User: The target is the AP complex subunit sigma from Entamoeba.

Target sequence: MIKAFIIINNMGKIRLVRFYNHMKEEEQQKVVRDLYALLCKRTGKSCNIISVPQSIWGEKGITAVSRTYATLSFICVFDDNENELFIHSLIQNIVEVLDKCFENVCELDLVFHSDRVHYVLNEFIQAGLILNNDIDSIIRVLTEQAQLEKTDTPAIKQTAINV

Starting minibinder: GPGELYKKYAKEIQIIAAEAYEALKALYKRLGLVFPFDSKEELKNFFLEQNESFYQKHVVNEKAGNFDAAKMYFKKMIEFVIYALEVILESQ

The predicted pose of the binder on its target:
């Protein structure tokens, strides 16, 4: 199962966290800080795979995969029921969908539109289960939802139109 | 021009940052999401940094002839301030 999805900037500041298990906010912040510290020790790589110590996560068999895109690091934490290569490709696909939605996704998009980012994550992952990893299918669903909301907010950006 | 707008928005950010902080914090609480800033000062510095980054990326891409990218970064600079004002208004 997927345990968490985390987005951190290059200064170690949390931009988005999604925990799929019960964890208090204070505990989440501590875990993310400790995890980021481990990932920083492996600097010089755009992608890192680490075994997460039980002292940090509280259980055995936890892995974290990290991919960095410009100033943002995308981290997926999962148990031994998930394949590391599938998680690596899942992160890439999530980023591609976010880039489509926000036209080169950046930290501000995460801050102001965190609800939209969480909605995108829900199309891929619910309750720690990977539901869909098909970019074209997910973009179609997001486009249809945006059309239904158009009467209240005319700027879904039709983000394909751009500034 | 874009340089004048950048300077105007840097001043606007300093005026609105504390209110934007409270509005965003309230929004994240309503959504049940973890708020990613520890202080009003941190949010203000984040806003100023992002505004400058968008402007600089606009300038660099315009000089390089990457006009689609230059237009995109200028749009992000404008939208950022609008979104900050919208979230403040919605919190009222």
């Amino acid at each position: 199962m997927i345990k968490a999805f985390i987005i951190i900037n290059n200064m170690g500041k949390i931009r988005l966290v999604r925990f799929y298990n019960h964890m208090k906010e204070e505990e989440q912040q501590k875990v993310v800080r400790d995890l980021y510290a481990l990932l920083c020790k492996r600097t010089g790589k755009s992608c890192n795979i680490i075994s997460v110590p039980q002292s940090i996560w509280g259980e055995k068999g936890i892995t974290a995969v990290s991919r960095t895109y410009a100033t943002l690091s995308f981290i997926c934490v999962f148990d031994d029921n998930e394949n590391e290569l599938f998680i690596h490709s899942l992160i890439q696909n999530i980023v591609e969908v976010l880039d489509k939605c926000f036209e080169n996704v950046c930290e501000l998009d995460l801050v102001f539109h965190s609800d939209r980012v969480h909605y995108v994550l829900n199309e891929f992952i619910q309750a720690g289960l990977i539901l869909n990893n098909d970019i074209d299918s997910i973009i179609r669903v997001l486009t249809e939802q945006a059309q239904l909301e158009k009467t209240d907010t005319p700027a879904i950006k039709q983000t394909a139109i751009n500034v | 021009g874009p340089g004048e707008l950048y300077k105007k928005y840097a001043k606007e950010i300093q005026i609105i940052a504390a209110e934007a902080y409270e509005a965003l914090k309230a929004l994240y609480k309503r959504l049940g999401l973890v708020f990613p800033f520890d202080s009003k000062e941190e949010l203000k510095n984040f806003f100023l940094e992002q505004n400058e980054s968008f402007y600089q990326k606009h300038v660099v891409n315009e000089k390089a002839g990457n006009f689609d990218a230059a237009k995109m970064y200028f749009k992000k600079m404008i939208e950022f301030v609008i979104y900050a004002l919208e979230v403040i208004l919605e919190s009222q």

Advisor: All structures and binding changes here are predicted by a computational model, not measured.

User: What does V34L do to the starting binder?

Advisor: V34L makes it far more likely to bind, by the model, and this mutant becomes the template. Val34, in a binder loop, touches the target's Val17 and Glu25. The longer leucine also reaches target Ile14 and Gln29, probably burying more surface.

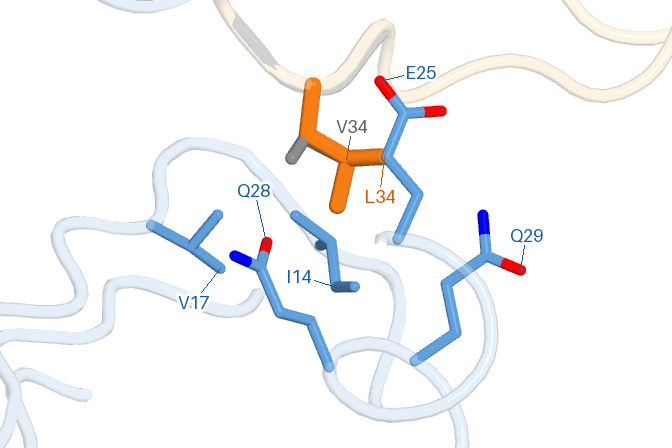
V34L, with the old side chain gray, the new one orange, and target Ile14, Val17, Glu25, Gln28 and Gln29 blue. In every panel, a dashed line is a polar contact in that particular model; the text goes by what most predictions agree on, which may be fewer bonds.

User: What about F37M in the same loop?

Advisor: F37M leaves predicted binding about the same, so the template stands. Phenylalanine lies against target Arg15 and Val111, while methionine keeps only Val111, and binder Val87 loses target Phe112. Those losses appear tolerable.

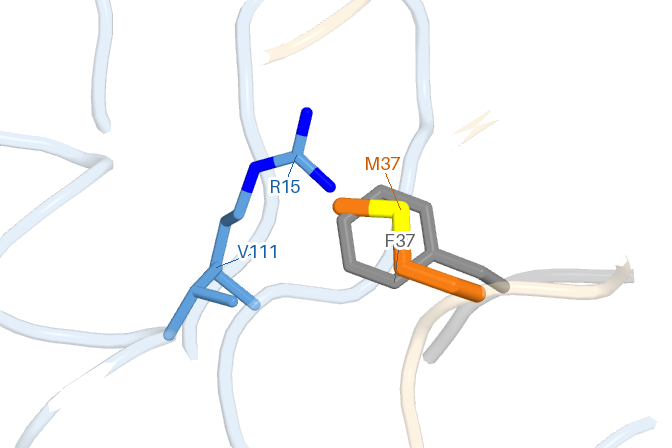
F37M beside target Arg15 and Val111.

User: And L31F?

Advisor: The model rates L31F less likely to bind, so it is dropped. Either side chain on helix 1 meets target Asp115. Binder Tyr28 even gains target Val111, and binder Phe80 gains target Cys106 and Asp109, so the contacts don't explain the decline.

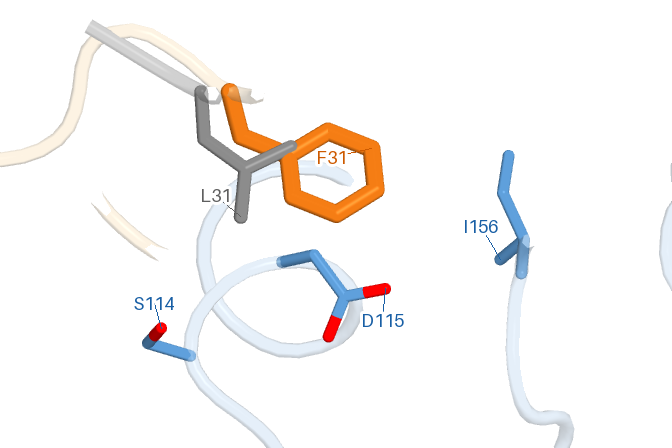
L31F with target Ser114, Asp115 and Ile156.

User: How does L33N+L34H fare?

Advisor: This mutant is predicted less likely to bind, and both leucines stay. Binder Asn33 hydrogen-bonds to target His118 but loses Ser114, while binder His34 keeps leucine's neighbours and hydrogen-bonds to target Glu25. The new bonds may not repay the cost of taking polar groups out of water, though either mutation could be responsible.

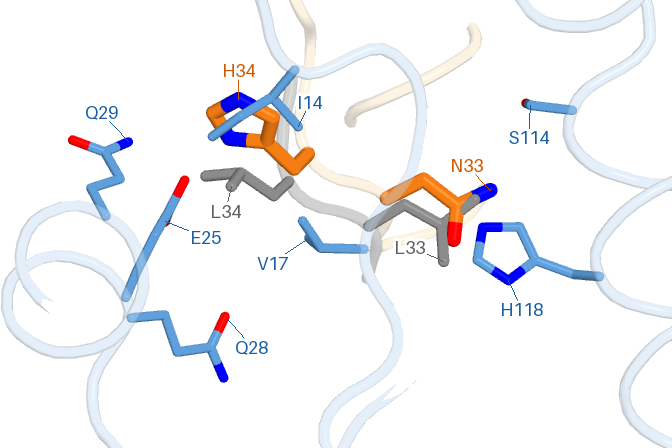
L33N+L34H among target Ile14, Val17, Glu25, Gln29, Ser114 and His118.

User: What happens with L34I+S39D?

Advisor: Binding becomes less likely, by the model, and neither mutation is kept. Isoleucine retains target Val17 and Glu25 but gives up Ile14 and Gln29. That shorter reach may matter, although binder loop position 39 could contribute despite having no lasting target contact before or after.

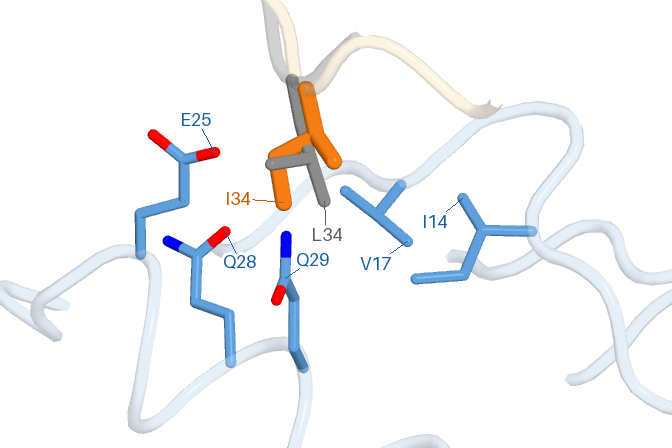
L34I near target Ile14, Val17, Glu25 and Gln29.

User: And L34V+A84E?

Advisor: The pair is far less likely to bind in the model, so the template is unchanged. The mutant cannot be placed reliably, leaving its contacts unknown. Valine undoes the earlier gain, and binder Ala84 on helix 3 normally sits against target Phe112, where a larger, charged glutamate plausibly fits poorly.

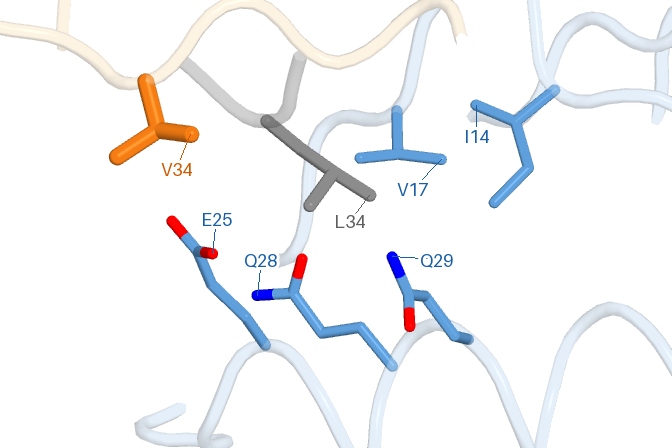
L34V laid onto the template's pose, with target Ile14, Val17, Glu25 and Gln29.

User: What does Q50K do?

Advisor: Q50K makes predicted binding far less likely and is discarded. Binder Gln50 on helix 2 rests against target Leu108, whereas the lysine mutant yields no trustworthy arrangement. A positive charge beside that leucine may be costly.

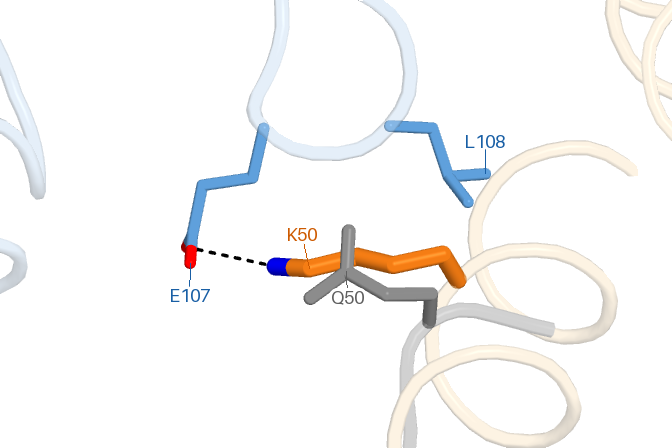
Q50K with target Glu107 and Leu108.

User: How about L27K+E79N?

Advisor: The model finds this mutant more likely to bind, and it becomes the template. Binder Leu27 on helix 1 has no stable partner, but lysine forms a salt bridge with target Asp115 and a hydrogen bond to the target's Phe112 backbone. Binder position 79 on helix 3 stays out of contact, so lysine is the likelier cause, though it is not tested alone.

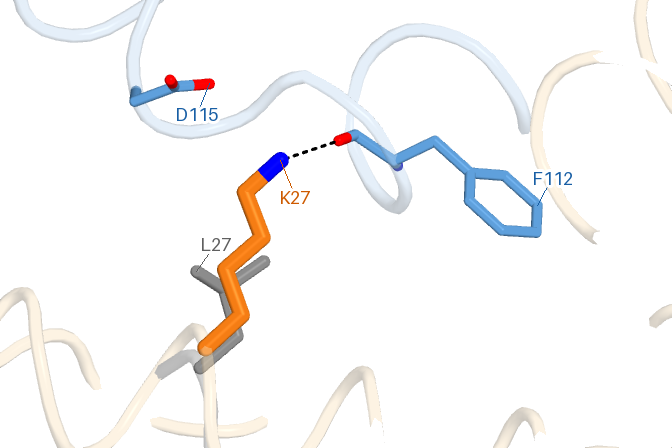
L27K with target Phe112 and Asp115.

User: What comes of F47L+D68K?

Advisor: Binding is more likely, by the model, and both mutations join the template. Leucine on helix 2 keeps phenylalanine's contact with target Phe112, while binder position 68 on helix 3 engages nothing on the target either way. Binder Leu31 loses target Asp115, and binder Phe80 loses target Phe112. These contacts offer no clear reason for the gain.

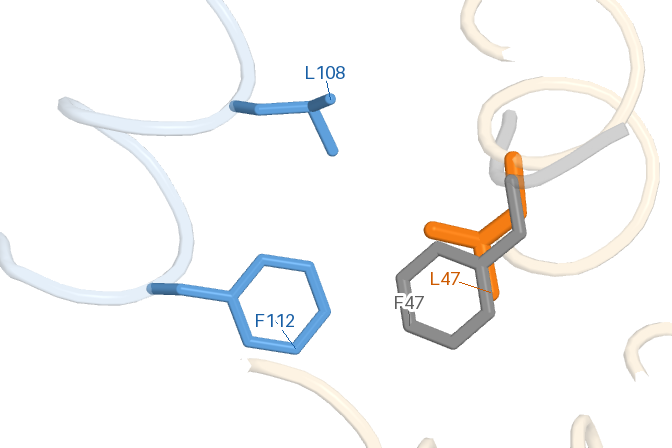
F47L beside target Leu108 and Phe112.

User: And F80T?

Advisor: F80T is predicted more likely to bind and is carried forward. Threonine on helix 3 touches target Leu108, as phenylalanine does. Binder Lys76 now leans on target Asn104, while binder Gln50 eases away from target Leu108. The smaller side chain may let the helix settle differently.

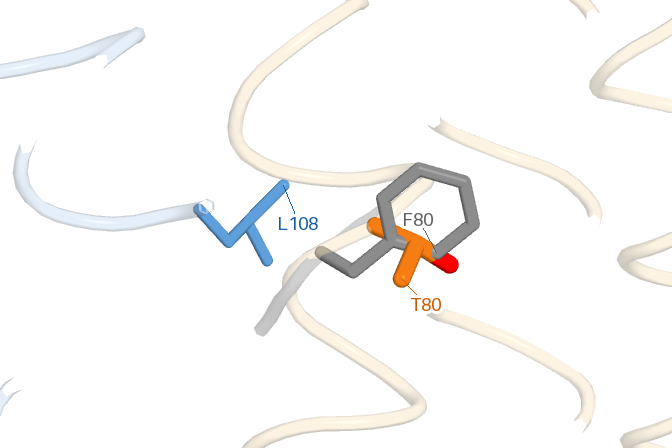
F80T next to target Leu108.

User: What about E62F?

Advisor: E62F is about as likely to bind as the template, by the model, and is not adopted. Neither side chain at this helix 2 position makes lasting contact with the target.

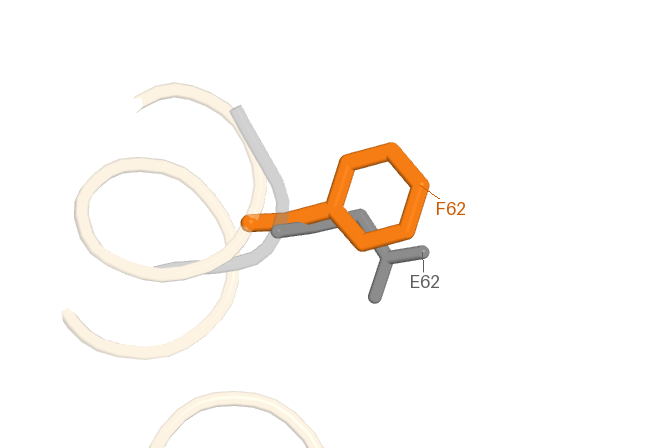
E62F, with no target residue close enough to draw.

User: How does Q50V+E86N compare?

Advisor: Predicted binding holds level, so the template stays. Binder Gln50 only grazes target Glu107 and Leu108, and valine grazes Leu108. On helix 3, binder Asn86 trades glutamate's contact with target Ile156 for a faint one with Gln158, while binder Asp38 gains a salt bridge to target Lys13. The changes may be minor or may cancel.

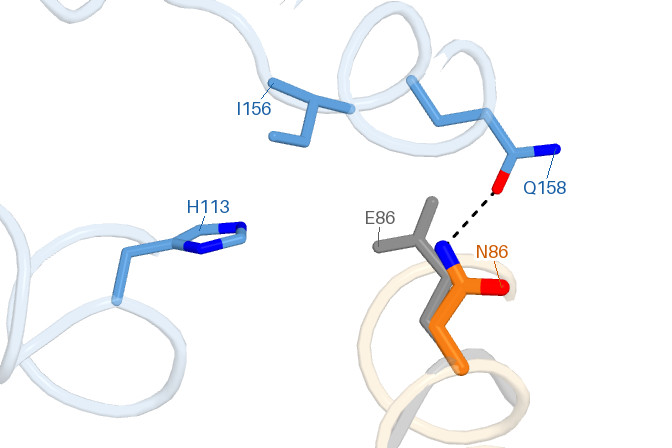
E86N near target His113, Ile156 and Gln158.

User: And L33A+Q50M?

Advisor: The model sees no real change in the likelihood of binding, and neither mutation is kept. Binder Leu33 lies against target His118, whereas alanine only brushes it and target Glu25. Binder Met50 meets target Glu107 more fully than glutamine does, possibly compensating.

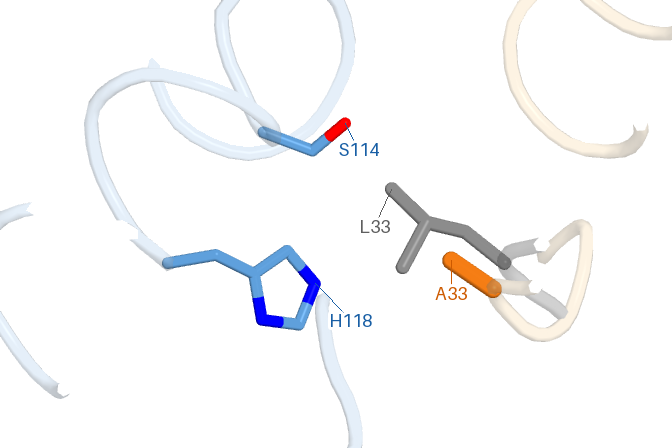
L33A with target Ser114 and His118.

User: What does L43F change?

Advisor: L43F is about equally likely to bind in the model, so leucine stays. The ring on helix 2 turns a glancing contact with target Phe112 into a full one, with no evident benefit.

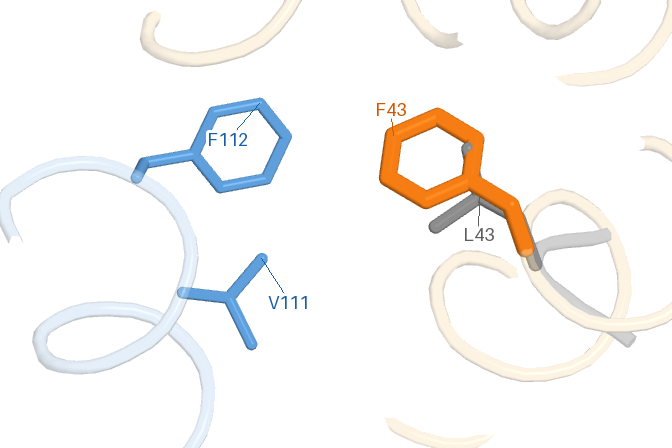
L43F beside target Val111 and Phe112.

User: What about F46S+Y83H?

Advisor: By the model, this mutant is far less likely to bind, and it is set aside. Binder Phe46 on helix 2 spans target Arg15, Glu107, Leu108 and Val111, while serine only skims Arg15 and Leu108. On helix 3, binder His83 keeps tyrosine's contacts with target Leu108 and Phe112 and its hydrogen bond to Asp109. It adds a bond to target His113 but loses close packing there and at Asp109.

Binder Pro36 gains target Arg15 and Val111, and binder Phe37 regains target Arg15, without rescuing the mutant. Losing the large ring at position 46 seems the main cost, but the mutations are not separated.

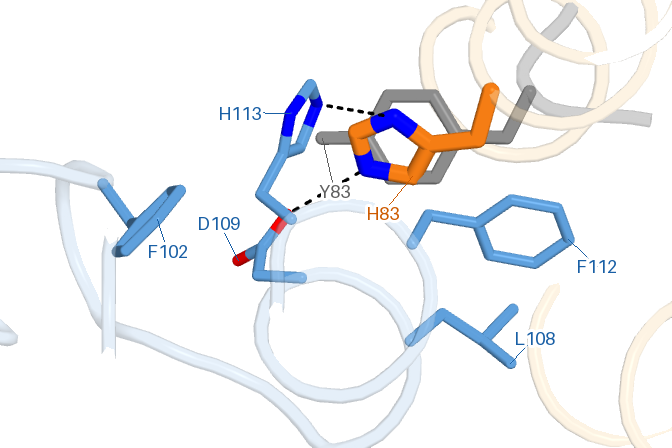
Y83H among target Phe102, Leu108, Asp109, Phe112 and His113.

User: And L34I+Q56F?

Advisor: The predicted chance of binding is essentially unchanged, as is the template. Isoleucine loses target Ile14 but keeps Val17, Glu25 and Gln29 and adds Gln28. Binder position 56 on helix 2 has no steady partner either way. Binder Asp38 gains a salt bridge to target Lys13, and binder Phe46 loses target Arg15. The decline with L34I+S39D may therefore reflect S39D or the different template.

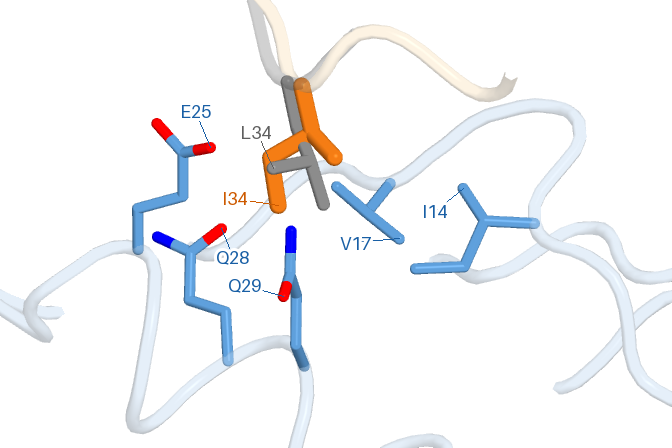
L34I with target Ile14, Val17, Glu25, Gln28 and Gln29.

User: Which design comes out best, and what does this target want?

Advisor: The best carries L27K+V34L+F47L+D68K+E79N+F80T and is far more likely to bind than the start, by the model.

Final sequence: GPGELYKKYAKEIQIIAAEAYEALKAKYKRLGLLFPFDSKEELKNFLLEQNESFYQKHVVNEKAGNFKAAKMYFKKMINTVIYALEVILESQ

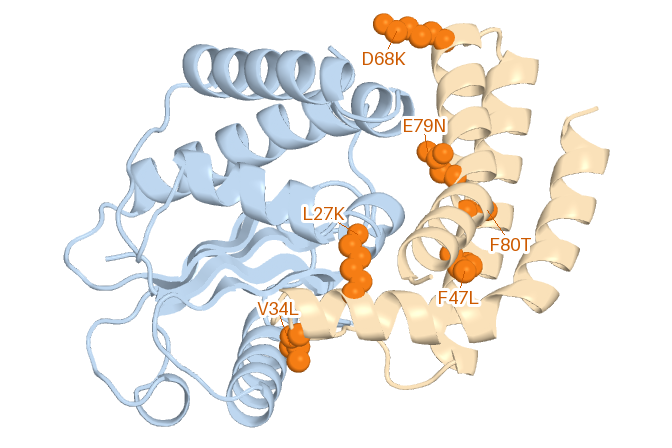
The final complex, with the target pale blue, the binder pale orange and side chains that differ from the start as orange spheres.

The predictions favor a largely nonpolar face over target Leu108, Val111 and Phe112. The binder supplies aromatic Phe46 and Tyr83, supported by Leu24, Phe37, Leu47, Val87 and a small Ala84. More bulk is not always useful: threonine beats phenylalanine at 80, and phenylalanine adds nothing at 43. In the binder loop, they favor leucine at 34, reaching target Ile14, Val17, Glu25 and Gln29.

Around that face, the favored design pairs binder Lys27, Lys75 and Lys76 with target Asp115, Glu103 and Asp109 respectively, while binder Tyr28 hydrogen-bonds to target Ser114 and the Val111 backbone.

On the binder, the predictions argue against valine at 34, phenylalanine at 31, lysine at 50 and probably glutamate at 84. They also disfavor making 33 and 34 polar together, or replacing both aromatics at 46 and 83 with smaller polar side chains.